The starting design was an 80-residue minibinder whose two helices lay along a largely helical WXG100 family type VII secretion target from Amycolatopsis vancoresmycina. Its interface was mostly nonpolar, running from tryptophans near the ends of the target chain to a stretch rich in glycine and alanine. Every structure and outcome described here was computed rather than measured.

Target sequence: SWLMEHVGPLKDALNGLTGNADEIAAQSETWANVAKELGSVSSDLTDAVKADLQSWSGPASDAYRQRGQDVATTLQAAQKGCEGASSGVKTAGEVVAAVRTLVRDIISELVGHLISWA

Starting binder sequence: NERLRIVYRSEDRVVALIDFVRNAIDLVEDILEDLEEAGADEGVKEAIRNAIRQLRRDRAILRFLRRIIRRIADHIRAHN

Structure prediction before any mutation:
């Protein structure tokens, strides 16, 4: 019947959805872990530079301090970038997963009705 | 009339999903803008662009699904 002509297109819509939610979630976690590592390395560097400079002064110690600060700043910027990537990928992954689940429920229910009405 | 109510309910759920995805796209686009202003690495920004592309594809599919549901509703209305 004409109602049954729509079952195929409905199933096609479900199959067209992007849906590797597990892979997306793992990717988000990878970025979050990299961000944590960058934060730890930045903190360790800051501590090491501070320890090295306790009683050291002059132009060489000033240059060392400046280079340490530059590297720590670079690491912190990279950390923030990775945190942003993690957040964005996580948002997308959660939405993709929820959409696929809810569409499957909608289509399954509607298809059951179409079959019953035919 | 009960059949039409059931189909409209399905359409309403799809419309809600379209809005849900639209809000997600807006949020992730804001994240990308912040990263671009901060001069973030291209690999980081490309991961976000990929996420946006996935959401946009899903939104397009949801709009297609809504059209199918409307077509079913129109047919029921014309024959009942």
């Amino acid at each position: 019947s004409w109602l049954m002509e729509h079952v195929g297109p409905l199933k096609d819509a479900l199959n067209g959805l992007t849906g590797n939610a597990d892979e997306i979630a793992a990717q988000s976690e990878t970025w979050a872990n990299v961000a944590k590592e960058l934060g730890s390395v930045s903190s360790d560097l800051t501590d090491a530079v501070k320890a090295d400079l306790q009683s050291w002064s002059g132009p060489a110690s000033d240059a060392y301090r400046q280079r340490g600060q530059d590297v720590a700043t670079t690491l912190q910027a990279a950390q923030k970038g990775c945190e942003g990537a993690s957040s964005g990928v996580k948002t997308a992954g959660e939405v993709v997963a929820a959409v696929r689940t809810l569409v499957r429920d909608i289509i399954s229910e509607l298809v059951g009705h179409l079959i019953s009405w035919a | 009339n009960e059949r039409l109510r059931i189909v409209y309910r399905s359409e309403d759920r799809v419309v809600a999903l379209i809005d849900f995805v639209r809000n997600a796209i807006d949020l992730v686009e804001d994240i990308l803008e912040d990263l671009e202003e901060a001069g973030a690495d291209e690999g980081v920004k490309e991961a976000i662009r990929n996420a946006i592309r996935q959401l946009r594809r899903d939104r397009a599919i949801l709009r297609f699904l809504r059209r199918i549901i409307r077509r079913i509703a129109d047919h029921i209305r014309a024959h009942n």

The first binder helix followed the target from Trp117 back to Gly81, with binder Arg13 forming a salt bridge to target Glu109. The second helix returned alongside it, from target Trp31 to target Trp2. All mutations were made in the binder, each on the running best.

The first variant, Asp58Glu, altered a second-helix residue that rested against Leu17 in a target loop. The prediction was that this mutation likely favored complex formation. Glu58 lay against target Val96 instead. Its extra methylene probably let it reach that nonpolar surface while keeping the same charge, and the mutation was carried forward.

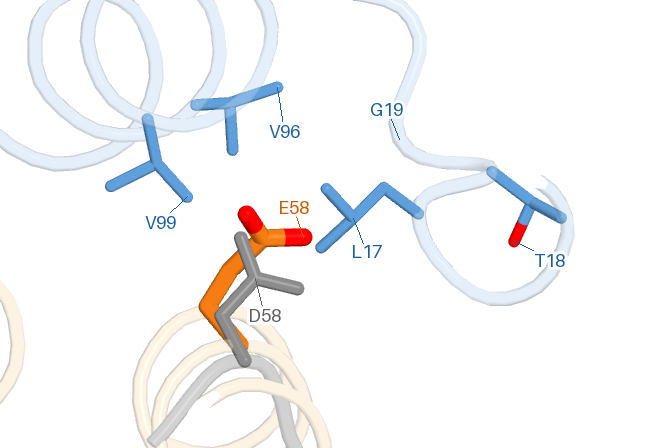
Asp58Glu is shown with target Leu17, Val96 and Val99, with the old side chain in gray, the new one in orange and target residues in blue. Only one of the repeated predictions is pictured each time, with dashes for its possible hydrogen bonds; some don't hold up in repeat predictions, and the text doesn't count them.

Val44Pro changed a residue near the start of the second helix that contacted target Trp31 and Gly81. Predicted binding improved relative to the running best. Pro44 kept the same partners, so the contacts did not explain the gain. Proline is often well accommodated in the first turn of a helix and may have steadied the backbone there. This mutation joined Asp58Glu in the running best.

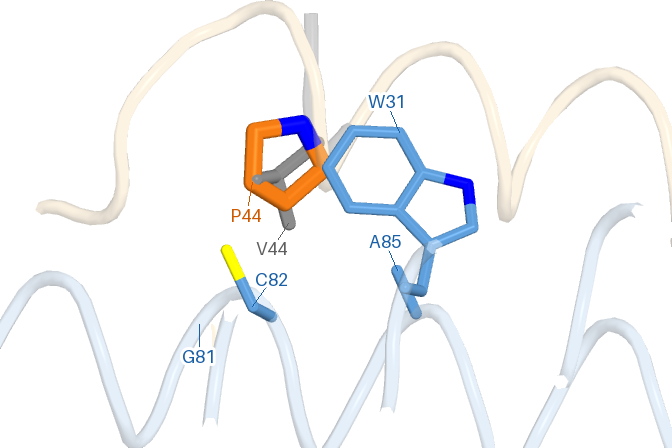
Val44Pro is shown with target Trp31, Gly81, Cys82 and Ala85.

Ile68Ser replaced a second-helix side chain that lay on target Pro9 and Leu10. The binder carrying it roughly matched the running best in modelled binding. Ser68 only grazed those residues, while binder Phe64 picked up Pro9 and may have compensated. A large nonpolar group seemed dispensable here, but without a gain the mutation was not kept.

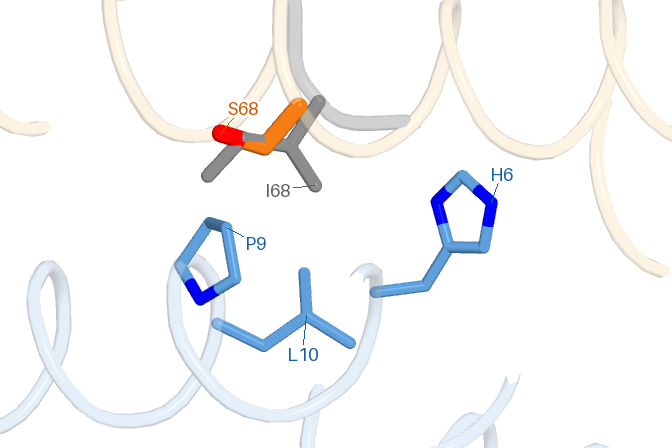
Ile68Ser is shown with target His6, Pro9 and Leu10.

One turn earlier, binder Phe64 sat against target Ala13. When Phe64Trp was introduced, predicted binding declined. Trp64 touched target Asp12 as well as Ala13, and binder Phe20 and Ala24 gained contacts with target Val99 and Val95. The larger ring may have been poorly suited to a spot beside a charged residue, and phenylalanine was retained.

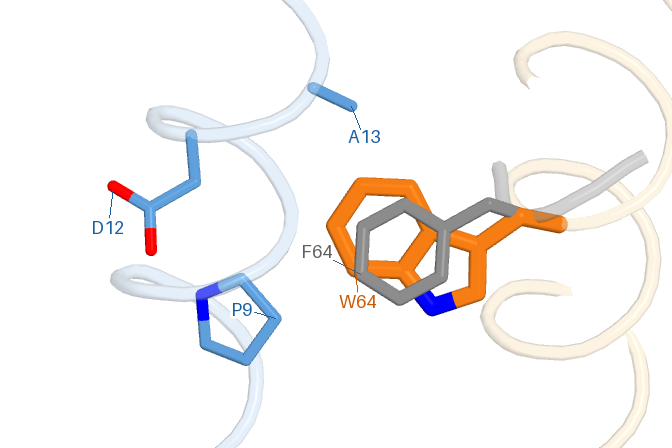
Phe64Trp is shown with target Pro9, Asp12 and Ala13.

Ala47Trp enlarged a second-helix residue that faced target Trp31. This variant lost a great deal of predicted affinity and was discarded. Trp47 reached target Gln27 in addition to Trp31, and binder Arg57 gained a hydrogen bond to the backbone of target Gly16, but binder Gln54 left target Val96. A space that suited a methyl group probably could not take an indole without disturbing the neighboring packing.

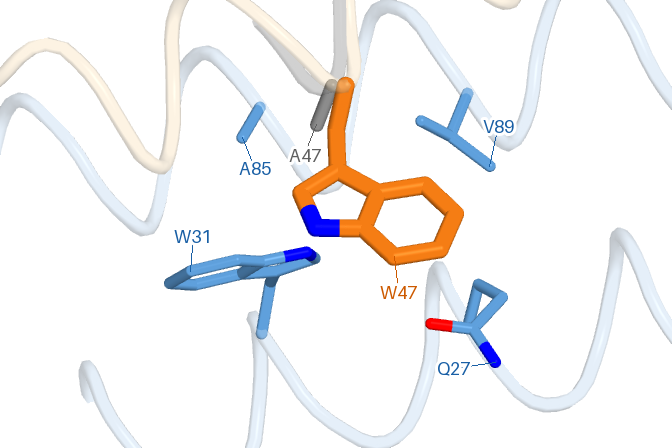
Ala47Trp is shown with target Gln27, Trp31, Ala85 and Val89.

Ile48Val shortened the adjacent residue, which covered target Ala85 and Gly88. By the prediction, it likely left complex formation essentially unaffected. Val48 kept Ala85 but not Gly88, and binder Leu35 gained target Gly81. A slightly smaller branched, nonpolar side chain apparently sufficed, though isoleucine stayed in the running best.

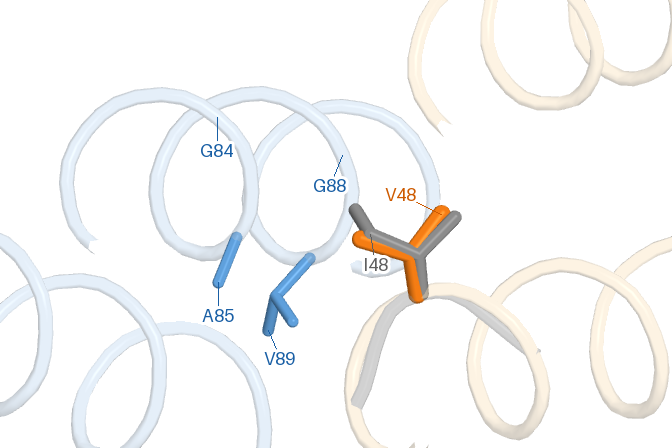
Ile48Val is shown with target Gly84, Ala85, Gly88 and Val89.

In the first helix, Arg9Lys exchanged a residue that only brushed target Glu109. Computed binding was greatly weakened relative to the running best. Lys9 had no persistent contact with the target, and binder Arg57 again bonded to the backbone of target Gly16. Arginine's longer reach may have mattered near the glutamate, but so marginal a contact did not explain so large a loss. Arginine was kept.

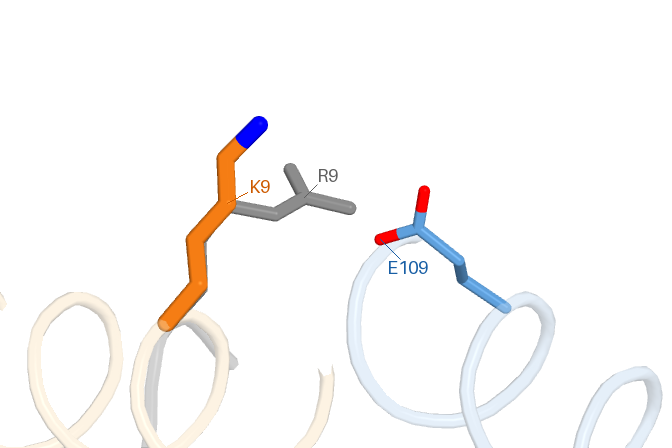
Arg9Lys is shown with target Glu109.

Ile61Tyr altered a second-helix residue nestled against target Ala13, Gly16 and Leu17. The resulting binder underperformed the running best in predicted binding and was set aside. Tyr61 formed a hydrogen bond to the backbone of Ala13 and touched Ala13, Leu17 and Val103 of the target. However, binder Phe64 and Leu65 both lost Ala13, suggesting that the ring made its contacts at its neighbors' expense.

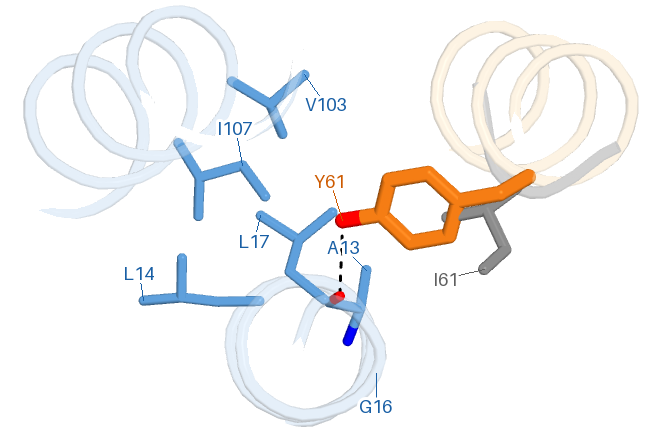
Ile61Tyr is shown with target Ala13, Gly16, Leu17 and Val103.

Late in the first helix, binder Leu35 rested on target Gly84. With Leu35Phe introduced, modelled binding declined sharply. Phe35 spanned target Gly81 and Gly84, while binder Ile31 lost target Ser87 and binder Ile48 lost target Gly88. Glycines allow helices to approach closely, and the rigid ring may have propped them apart. Leucine remained in place.

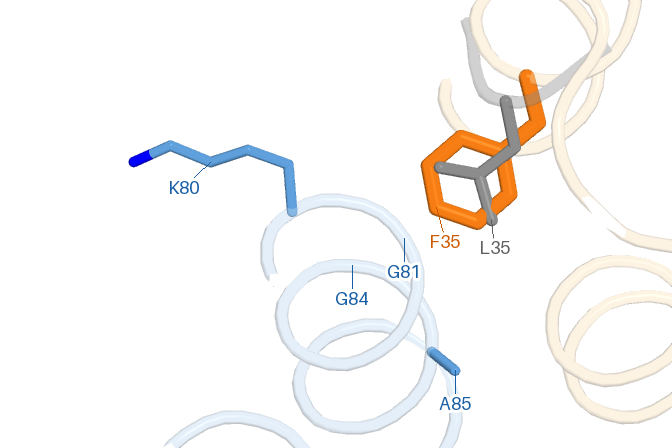
Leu35Phe is shown with target Lys80, Gly81, Gly84 and Ala85.

Val14Leu lengthened a first-helix side chain that met target Ile106. The variant lost predicted affinity and was not adopted. Leu14 made only glancing contact with target Val103 and Ile106, and Val103 exchanged binder Leu65 for binder Leu17 as a partner. The compact shape of valine probably fitted this site better, despite the similar chemistry of the two residues.

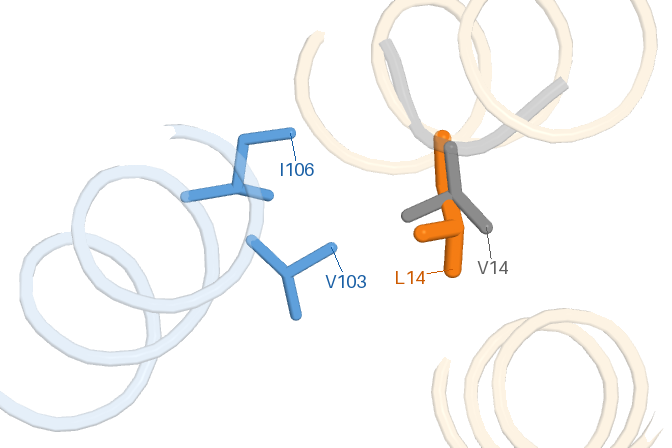
Val14Leu is shown with target Val103 and Ile106.

His75Val changed a residue near the binder's C-terminus that touched target Trp2 and Leu3. According to the prediction, it likely made little difference to complex formation. Val75 held on to Trp2, and binder Ile76 took up Leu3. The imidazole therefore seemed inessential at this edge of the interface, although the running best kept it.

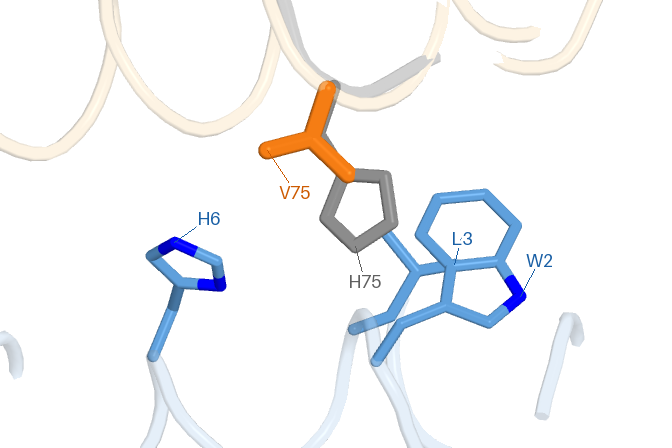
His75Val is shown with target Trp2, Leu3 and His6.

Leu62Met replaced a residue in the middle of the second helix that sat on target Val99. Predicted binding was much weaker than that of the running best. Met62 extended to target Val103 as well, but binder Leu65 lost that residue and binder Ile31 lost target Ser87. The longer, more flexible chain may have intruded on a neighbor's space, and leucine was retained.

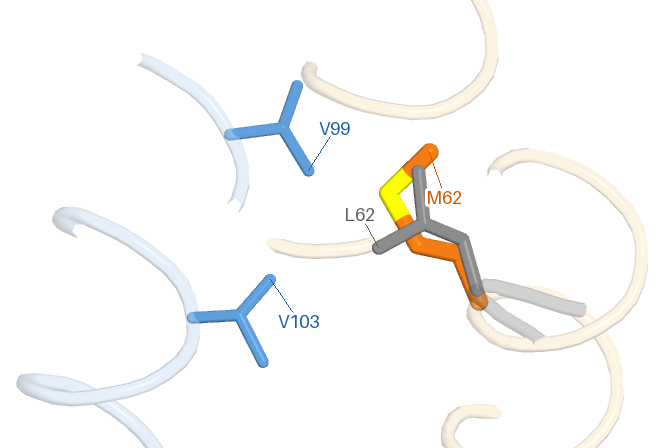
Leu62Met is shown with target Val99 and Val103.

Ile76Leu substituted an isomer for the residue lying against target Trp117 at the end of the second helix. This binder was about level with the running best in computed binding. Leu76 touched target Leu3 and Trp117 only lightly, which suggested that exact shape mattered little at this position. The running best was unchanged.

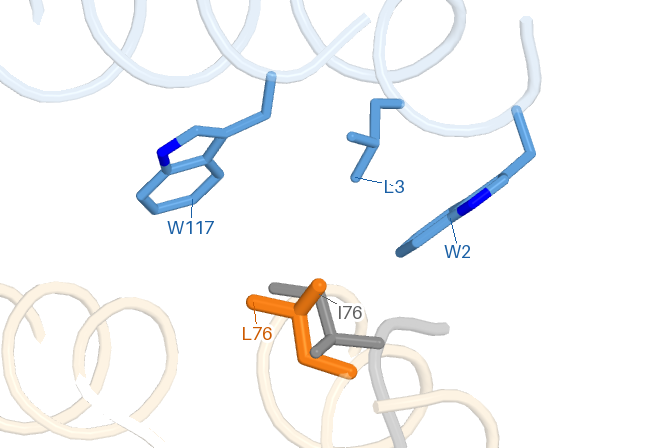
Ile76Leu is shown with target Trp2, Leu3 and Trp117.

Binder Leu65, in the second helix, bridged target Ala13, Val103 and Ile107. When Leu65Thr was introduced, predicted binding fell. Thr65 retained only Ile107, and although several first-helix residues gained contacts, binder Val28 and Gln54 lost target Gly88 and Val96, respectively. A short, polar side chain probably underfilled this nonpolar space between target helices, and the mutation was dropped.

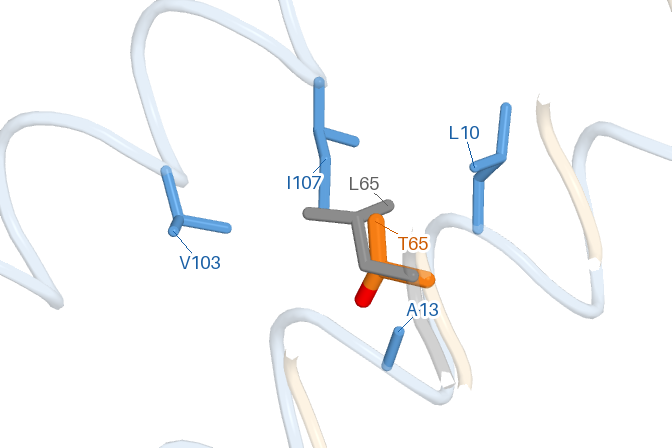
Leu65Thr is shown with target Leu10, Ala13, Val103 and Ile107.

Ile72Gln placed an amide where the second helix met target His6 and Leu114. The variant suffered a large loss of predicted affinity and was rejected. Gln72 left both partners and merely skimmed target Trp2, and the binder settled in a different position. Binder Phe20 moved from target Val95 to Val99, while binder Val28 lost target Gly88 and Thr91. Such distant changes suggested that isoleucine helped hold the whole binder in register.

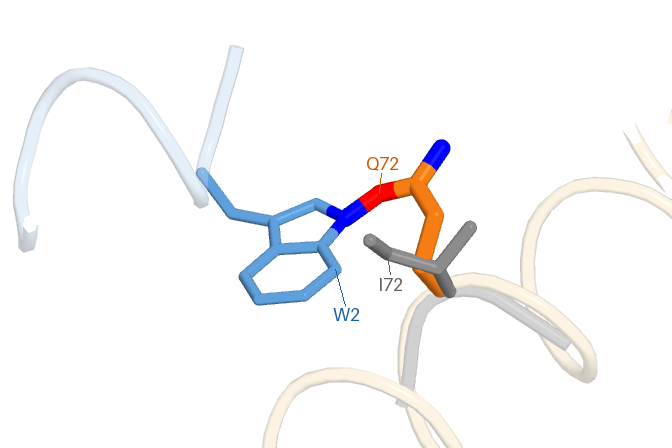
Ile72Gln is shown with target Trp2, with the old binder superimposed on the new pose.

Ile48Ser returned to the binder residue covering target Ala85 and Gly88. The prediction was that it likely disfavored complex formation. Ser48 made only faint contact with target Ala85 and Val89, and despite gains elsewhere, binder Val28, Ile31 and Pro44 lost target Thr91, Ser87 and Gly81, respectively. Since valine had been tolerated, the position seemed to need some nonpolar bulk, which serine lacked. The mutation was not kept.

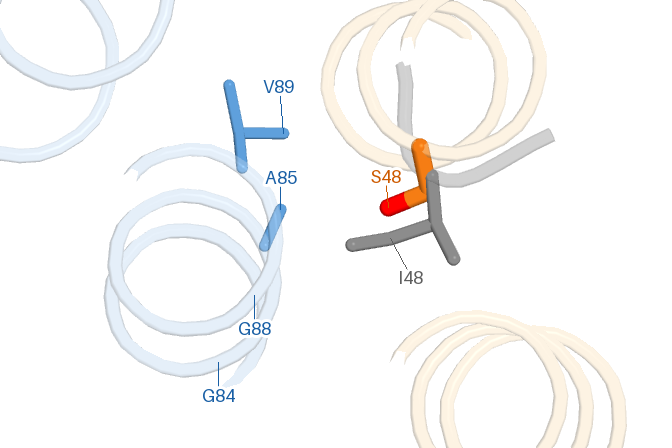
Ile48Ser is shown with target Gly84, Ala85, Gly88 and Val89.

The best design overall was Asp58Glu/Val44Pro. Its predicted binding was far better than that of the starting design, and its interface was modelled with confidence.

Final binder sequence: NERLRIVYRSEDRVVALIDFVRNAIDLVEDILEDLEEAGADEGPKEAIRNAIRQLRRERAILRFLRRIIRRIADHIRAHN

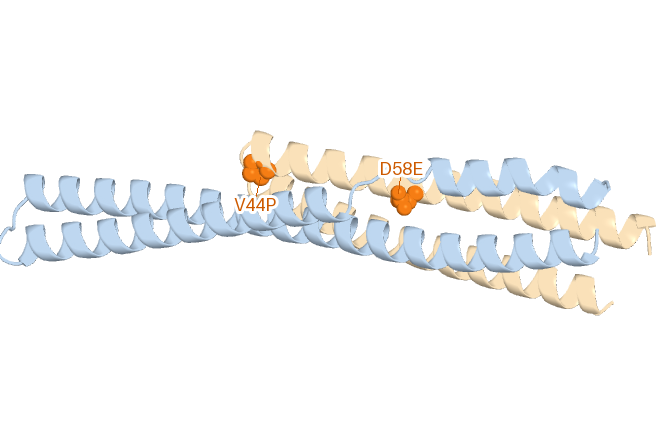
The whole final complex is shown with the target in pale blue, the binder in pale orange and the side chains that differ from the start as orange spheres.

Taken together, the predictions favored a continuous, closely fitted nonpolar face along the target's helices. On the binder, this meant Ile72 against target His6 and Leu114, Leu65 between target Ala13, Val103 and Ile107, Leu62 on target Val99, Ile61 beside target Leu17, and Val14 on target Ile106. Near target Trp31 and the glycine-rich stretch, they favored Leu35, Pro44, a small Ala47, and isoleucine or valine at position 48. Glutamate was preferred to aspartate at binder position 58, and arginine to lysine at position 9, near target Glu109. Binder positions 68, 75 and 76 tolerated the substitutions tried.

The predictions argued against polar replacements at binder positions 48, 65 and 72, bulkier rings at 35, 47, 61 and 64, and longer chains at 14 and 62. Added contacts alone were a poor guide, since the hydrogen bond from binder Arg57 to target Gly16 was gained only in variants with weaker predicted binding. What the predictions favored against this target were side chains that filled the available space without displacing their neighbors.